Substitutions in a minibinder against ribosome-recycling factor

The target is ribosome-recycling factor from Thermomicrobium roseum: MIDEILRDAEQRMKKSIELLRQELAGIRAGRAAPSLLEHLEVNYYGTPTPLNQLATISAPEARLLVVQVWDRNAVSAVEKAIRQSELGLNPSVDGQTLRIQLPPLTEERRRQLVKLVHEEVEETKVAIRNIRRDALADIKELLKNKEISEDDERRAEQRLQDLTNRYIAEADKLGKQKEHDILEI

The starting minibinder, our first parent sequence, is: SPEKEDVKRFLSKLGGLLTIDEKLKSLSDFDKAFFIEAYKNFLRVRLSDIKDTFEPEEFKYAEELINEYMDDPEIKKRIDEYVKRERRRFQ

Here is the predicted structure of the unmutated complex.
Amino acid sequence: MIDEILRDAEQRMKKSIELLRQELAGIRAGRAAPSLLEHLEVNYYGTPTPLNQLATISAPEARLLVVQVWDRNAVSAVEKAIRQSELGLNPSVDGQTLRIQLPPLTEERRRQLVKLVHEEVEETKVAIRNIRRDALADIKELLKNKEISEDDERRAEQRLQDLTNRYIAEADKLGKQKEHDILEI
Amino acid sequence: SPEKEDVKRFLSKLGGLLTIDEKLKSLSDFDKAFFIEAYKNFLRVRLSDIKDTFEPEEFKYAEELINEYMDDPEIKKRIDEYVKRERRRFQ
């Protein structure tokens, strides 16, 4: 009963950490990501068409996007759309391939990304603390129903606190690692 | 319930798109777009976590709202309407 409550709590806390890990992995730290251009609208034979329906977009290097246009007749329209996107991008055209060198991270963008990281870490810590709260209520219900002793309840609460502290520390560790990556690039 | 809380948090974060461009107006267009893509990724992760609370077509529509977001009044109107509707369902 207590062991099941604590096992459930740990499983939920691990899930919270995995969600945070997935979220932080999506911050590319100034790296090129095809998603930046995938939905860019291109005038394709008079029809607004998302770029990802006209081209393969890849990011072979950290600040390089490569757009391989499938229809050679669309290359000029794709180049125009990228230039007019107001992203400050200057594609270099070679046949059906466009190469786009991305500007490096500005200090202001780094600060905004770090703030985003801190906000997500804090949300994860709140979720972990809510899981502790739910588990604590379950343990106290066992005590109220006389299914465990007061000594059992005190030992279970300490185990729950130790568990909570470990996962809070893990969330902080992930945030600090990501912050370091953002600031040192 | 825990599921209701998770949905409410997702809707609050999705609603953040309604004001995100003003909050980022000091950034260059490229830096703004980069930040918005990171924010969209957070939305996708959260939406995936609560996938089972939606019918498949409702889940796909939420994904479309995230993916198609841009600073456009019509897209912002669709997001605002979605957030308000779903908040009423998950009261």

All structures and effects on binding described here come from computation, not from experiment.

Is the Glu37Gln/Val45Met variant a better binder, a worse one, or equivalent? It is predicted to be far worse. In the parent sequence, Glu37 hydrogen-bonds to the target's Ser35, and Val45 rests against the target's Gln22 and Glu23. The variant cannot be placed reliably on the target. Methionine may be too long for valine's space, but the two effects cannot be separated.

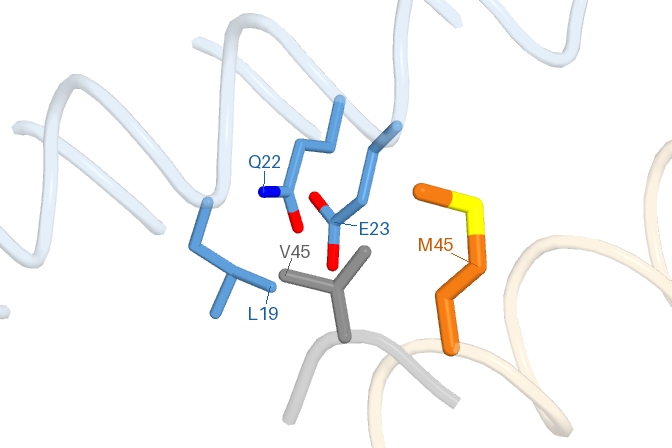
Val45Met, with the old side chain in gray, the new one in orange, and target residues Leu19, Gln22 and Glu23 in blue. These views use one predicted model apiece and draw its polar contacts as dashes; the description keeps to bonds found in a majority of the models.

How does binding shift, if at all, with Glu68Phe/Glu86Leu? Predicted binding shifts upward. Glu68, on the binder's third helix, has no lasting contact, whereas phenylalanine reaches the target's His39 and Pro50, whose rings suit an aromatic neighbor. Binder position 86 makes no steady contact before or after, so Phe68 is the likelier contributor, though it is not tested alone. Both substitutions enter the parent sequence.

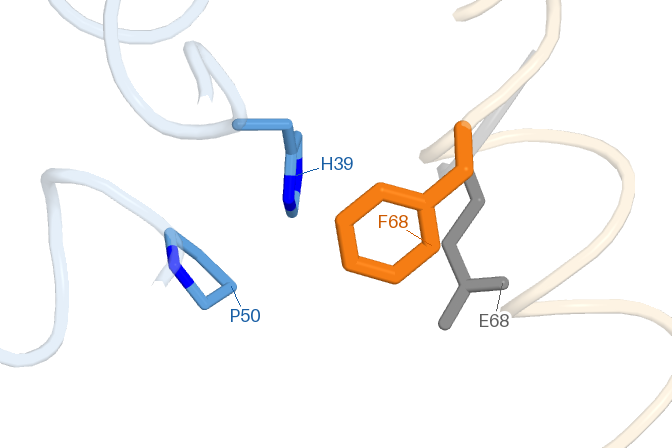
Glu68Phe beside the target's His39 and Pro50.

Does Phe42Lys/Asn67Ser disrupt association with the target? Yes, modelled association is severely disrupted. Phe42, on the binder's second helix, lies among the target's Ile27, Leu116, Glu23 and Glu120, while Asn67 touches the target's His39. No dependable complex emerges for the variant. Nearby glutamates might seem to invite lysine, but charge is probably a poor replacement for a ring covering hydrophobic residues.

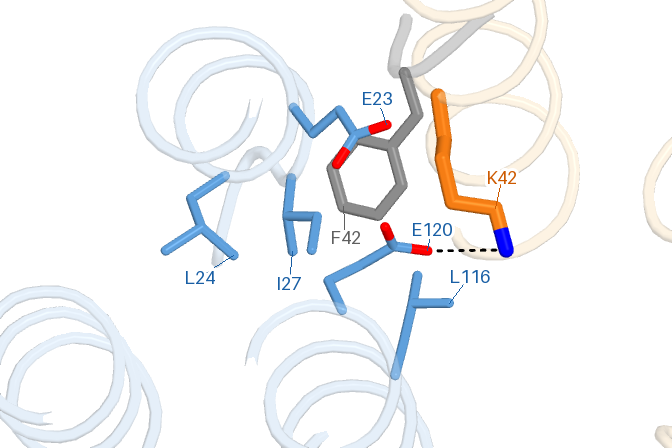
Phe42Lys among the target's Glu23, Ile27, Leu116 and Glu120.

Is binding impaired by Leu27Lys/Phe68Val? No, it is predicted to stay about the same. In a binder loop, Lys27 keeps leucine's contacts with the target's Glu108 and Gln112 and adds a salt bridge to that glutamate. Val68 gives up the target's His39 and Pro50 and meets its Glu41 instead. A gain may be offsetting a loss, and the parent sequence stays unchanged.

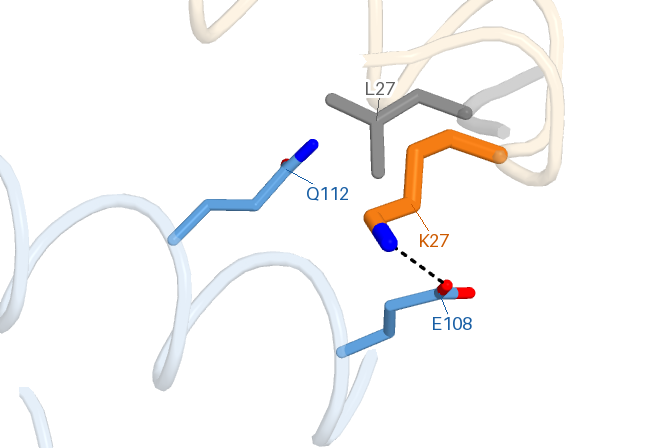
Leu27Lys with the target's Glu108 and Gln112.

Does Phe30Leu/Phe42Arg impair binding to the target? Yes, computed binding is weaker. The binder's Phe30 fills a largely hydrophobic patch formed by the target's Leu36, Leu87, Leu89, Leu102, Pro103 and Arg109, and the smaller leucine no longer reaches Leu36, Leu102 or Arg109. Arg42 forms a salt bridge with the target's Glu120 but loses its Glu23 and Ile27. Reduced packing at either position could explain the decline.

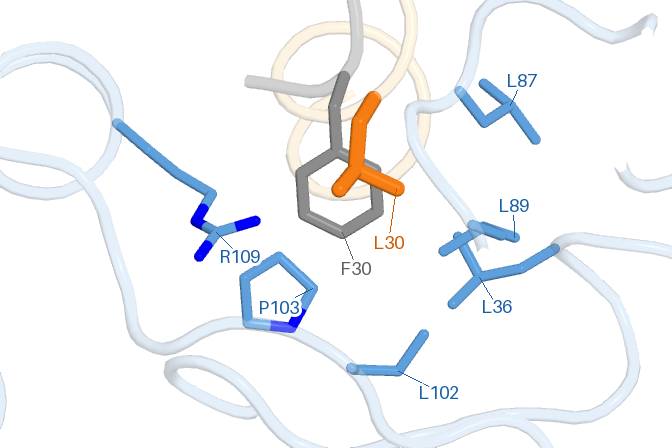
Phe30Leu with the target's Leu36, Leu87, Leu89, Leu102, Pro103 and Arg109.

Does Asn67Tyr make a better, worse or equivalent binder? A worse one, by prediction. Tyrosine keeps the contact with the target's His39, adds Pro50, and hydrogen-bonds to its Asn52 and the backbone of its Glu38. These gains do not explain the result. Elsewhere, the binder's Glu37 loses its packing against the target's Ser35, and the binder's Asp21 and Asp29 approach the target's Glu86, so charge repulsion may outweigh the local benefit.

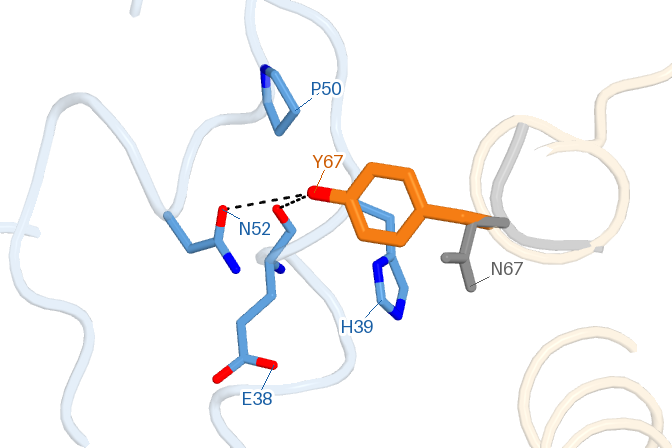
Asn67Tyr near the target's Glu38, His39, Pro50 and Asn52.

Which way, if any, does binding move with Val45Tyr? Predicted binding drops sharply. Valine fits against Gln22 and Glu23 on a target helix, and with tyrosine the binder finds no convincing bound position. Because this substitution comes alone, the loss belongs to position 45, which probably lacks room for a large ring.

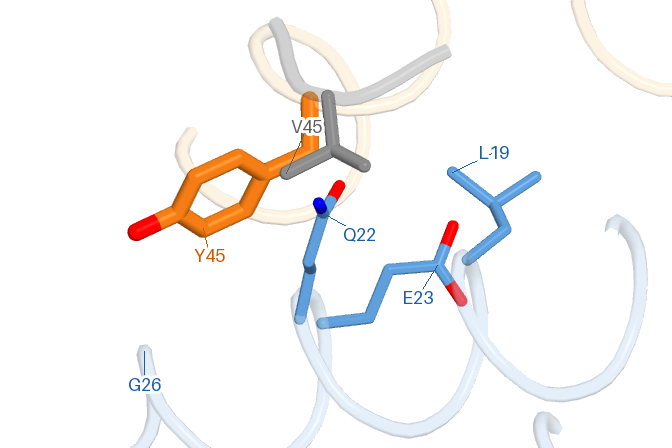
Val45Tyr facing the target's Leu19, Gln22, Glu23 and Gly26.

Does Phe35Leu/Phe42Asn/Val45Tyr disrupt the binder's association? Yes, it is expected to suffer greatly. Phe35 normally leans on the target's Gln112 and Leu116, and the binder's Phe42 shares that leucine. Both rings are removed, and no reliable arrangement remains. Since Val45Tyr is already very damaging alone, this variant says little about the other two substitutions.

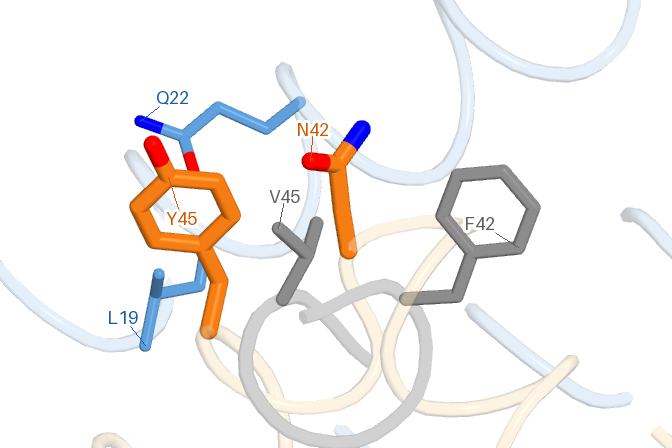
Phe42Asn/Val45Tyr near the target's Leu19 and Gln22, with the old binder laid onto the new pose.

Is binding impaired by Glu37Ser/Phe42Arg? Yes, heavily so in the prediction. Serine shortens the side chain that meets the target's Ser35, and arginine replaces the ring covering its Ile27 and Leu116. The resulting complex is too uncertain to inspect. Both variants containing Arg42 so far fare poorly, which suggests that the neighboring glutamates do not compensate for the lost ring.

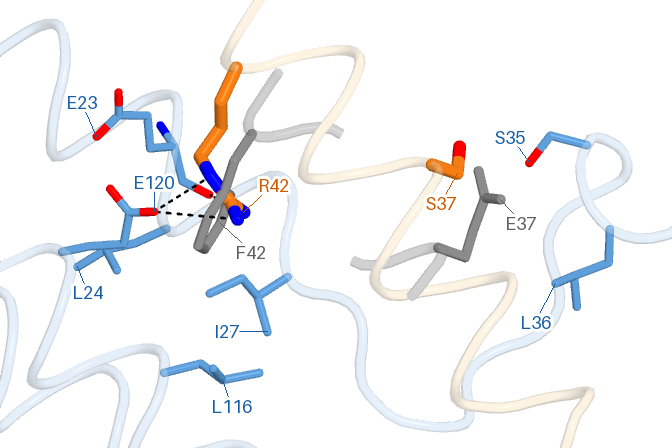
Glu37Ser/Phe42Arg with the target's Ile27, Ser35, Leu36, Leu116 and Glu120.

Does Asp6Tyr/Lys13Arg/Phe42Glu impair binding? Yes, modelled binding is far weaker. On the binder's first helix, Asp6 forms a salt bridge with the target's Lys15, and Lys13 pairs with the target's Glu120 and Glu123. Arginine preserves the positive charge, but tyrosine removes the negative one, and Glu42 would put an acid near the target's Glu23 and Glu120. Repulsion is plausible, although there is no trustworthy structure to show it.

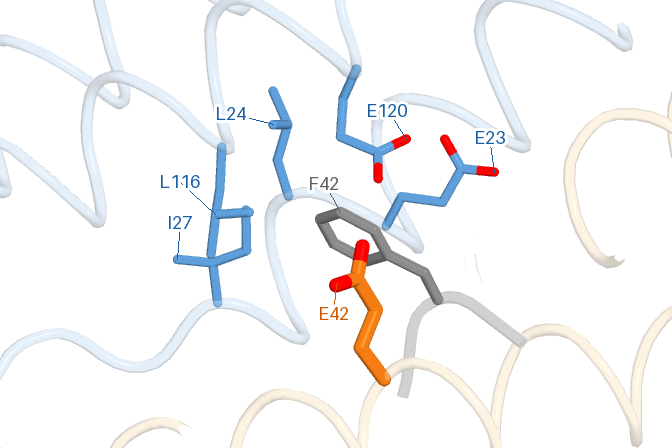
Phe42Glu among the target's Glu23, Ile27, Leu116 and Glu120.

How would you rate Lys13Glu/Phe34Asp/Asn67Arg: better, worse or equivalent? It is computed to be a far worse binder. Glu13 reverses a charge facing the target's Glu120 and Glu123, Asp34 replaces a ring lying against its Arg109 and Leu113, and Arg67 alters the residue beside its His39. The binder has no well-defined placement afterward, and any of the three could contribute.

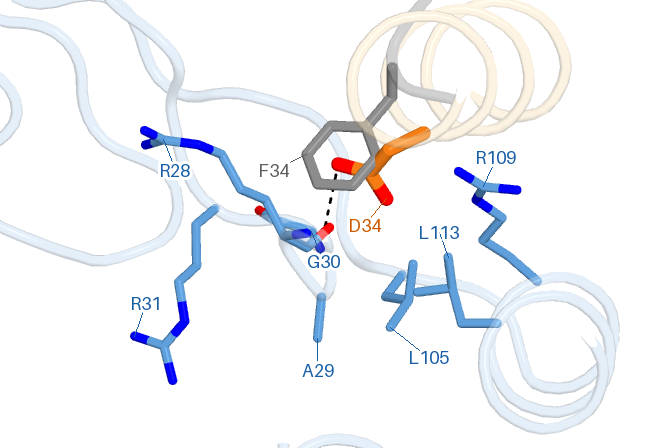
Phe34Asp near the target's Ala29, Gly30, Arg109 and Leu113.

How does binding shift, if at all, with Asp29Pro? It is predicted to shift upward. Asp29, at the start of the binder's second helix, sits close to the like-charged Glu86 of the target. Proline removes that charge and only grazes the target's Glu86 and Leu87. Relief of repulsion is a likely reason, and proline also tends to suit a helix's first turn. Although Phe30 loses contact with the target's Leu87, Pro29 joins the parent sequence.

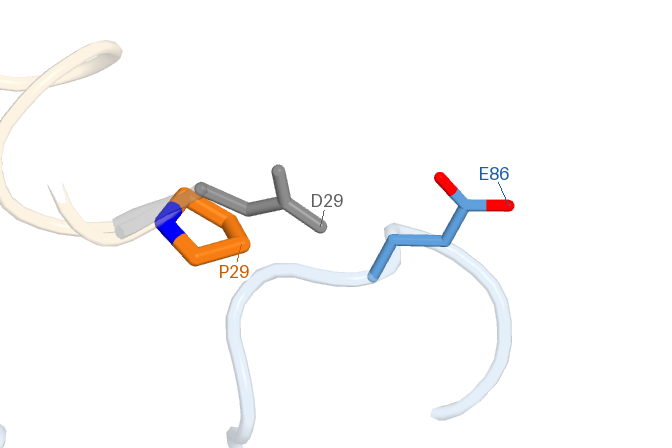
Asp29Pro beside the target's Glu86.

Does Phe30Ala/Asp31Tyr disrupt association? Yes, the predicted disruption is large. Alanine removes the ring that occupies the patch around the target's Leu89, Leu102 and Pro103. Tyrosine replaces an aspartate that hydrogen-bonds to the target's Thr106 and forms a salt bridge with its Arg109. With both apparent anchors changed, no credible bound structure is found.

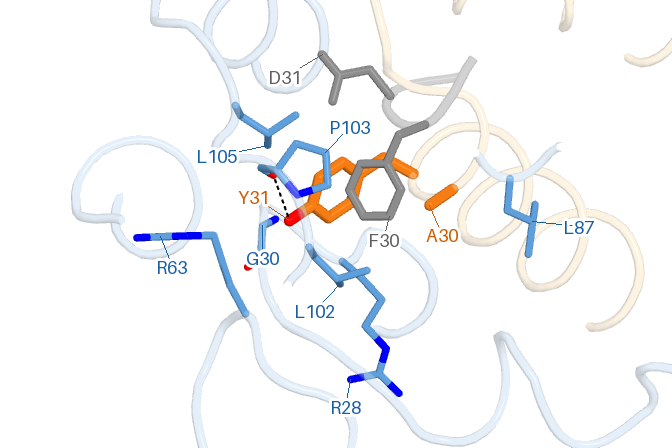
Phe30Ala/Asp31Tyr with the target's Leu87, Leu102, Pro103 and Leu105.

Is binding impaired by Ser26His? No, modelled binding is essentially preserved. Ser26, in a binder loop, only brushes the target's Glu108, while histidine hydrogen-bonds to both Glu108 and Gln112. Meanwhile, the binder's Arg46 loses its salt bridge to the target's Glu120. The changes may cancel, or the new bonds may offer little over bonds to water. The substitution is not kept.

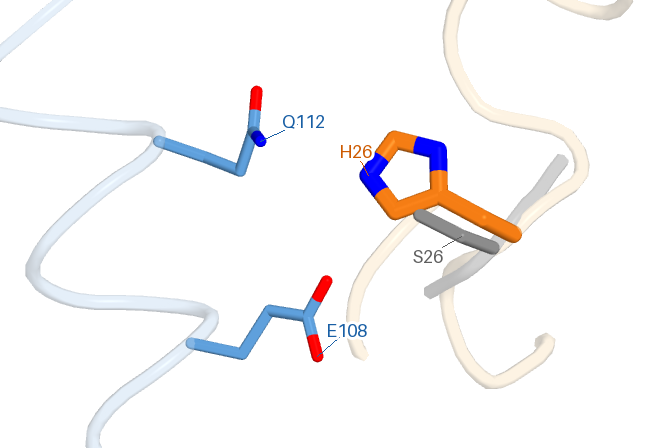
Ser26His with the target's Glu108 and Gln112.

Does Asp6Leu/Phe34Met/Asp49Phe impair binding? No, it improves predicted binding. Both aspartates give up salt bridges to the target's Lys15, but Leu6 and Phe49 lie against that lysine instead, and Phe49 also covers the target's Glu18, Leu19 and Gln22. Met34 retains the target's Leu36 and Arg109 while losing Ala29 and Leu113. New salt bridges link the binder's Glu5 and Arg9 to the target's Arg12 and Glu123, respectively. Broader packing along the target helix may drive the gain, though no substitution is isolated. All three are carried forward.

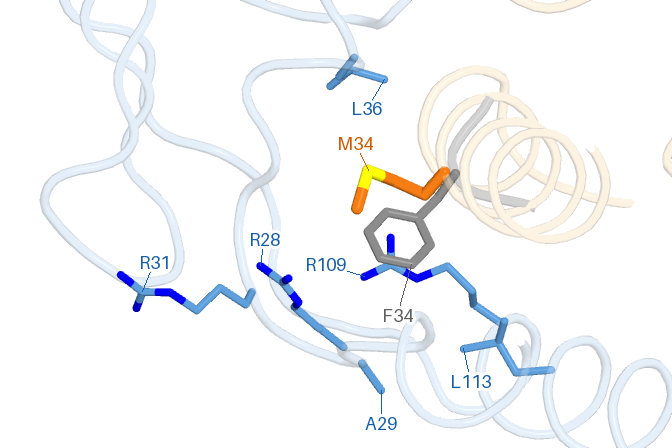
Phe34Met among the target's Ala29, Leu36, Arg109 and Leu113.

Is Phe42Arg/Asn67Leu better than the parent sequence, worse, or equivalent? Its expected binding is far worse. The parent's Phe42 still covers the target's Ile27 and Leu116, and its Asn67 still meets the target's His39. The variant yields no secure fit. Leu67 may share the blame, but arginine at position 42 again accompanies a loss.

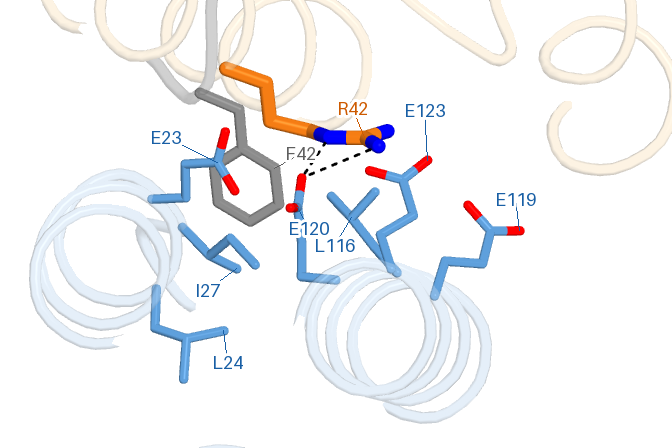
Phe42Arg with the target's Glu23, Ile27, Leu116, Glu120 and Glu123.

What happens to binding with Phe35Val/Met70Lys? Computed binding rises. Valine keeps phenylalanine's contacts with the target's Gln112 and Leu116, and the binder's Leu24 now reaches that glutamine too. Position 70, in a binder loop, has no persistent target contact with either side chain. The smaller valine may let its neighbors settle closer, but the contacts leave the cause open. Both substitutions are kept.

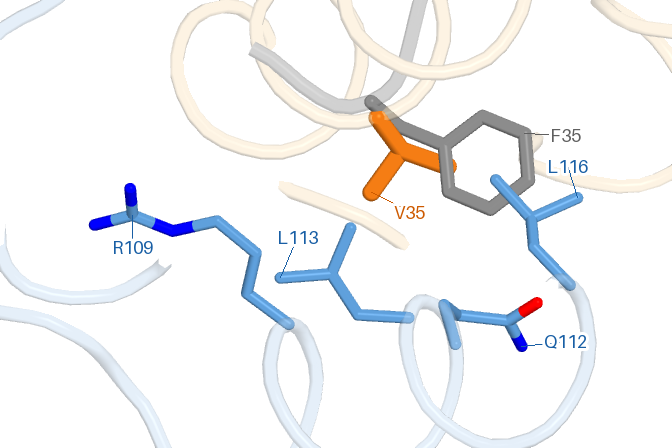
Phe35Val beside the target's Arg109, Gln112, Leu113 and Leu116.

The best design overall carries Asp6Leu/Asp29Pro/Phe34Met/Phe35Val/Asp49Phe/Glu68Phe/Met70Lys/Glu86Leu. It has a confidently modelled interface and is predicted to bind far better than the start. Its sequence is: SPEKELVKRFLSKLGGLLTIDEKLKSLSPFDKAMVIEAYKNFLRVRLSFIKDTFEPEEFKYAEELINFYKDDPEIKKRIDEYVKRLRRRFQ

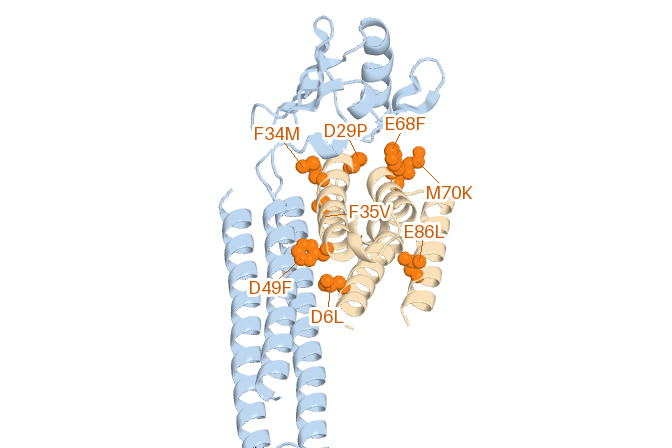
The final complex, with the target in pale blue, the binder in pale orange, and side chains that differ from the start as orange spheres.

Against this target, the predictions favor an interface carried by the binder's second helix. Phenylalanine at 30 covers the target's patch around Leu89 and Leu102, and phenylalanine at 42 covers its Ile27 and Leu116. Every variant replacing either fares worse, although always alongside other substitutions. Compact valine suits position 45, while 34 and 35 accept methionine and valine. Aromatic side chains at 49 and 68 appear in improved variants, extending contact around the target's Leu19 and His39.

Around this core, the favored designs keep Asp31 facing the target's Thr106 and Arg109, Glu37 beside its Ser35, and the positive Lys13 and Arg46 facing its Glu120 and Glu123. The predictions argue against an acid at binder position 29, bulk at 45, charged or polar residues at 42, and tyrosine at 67, even though that tyrosine adds hydrogen bonds.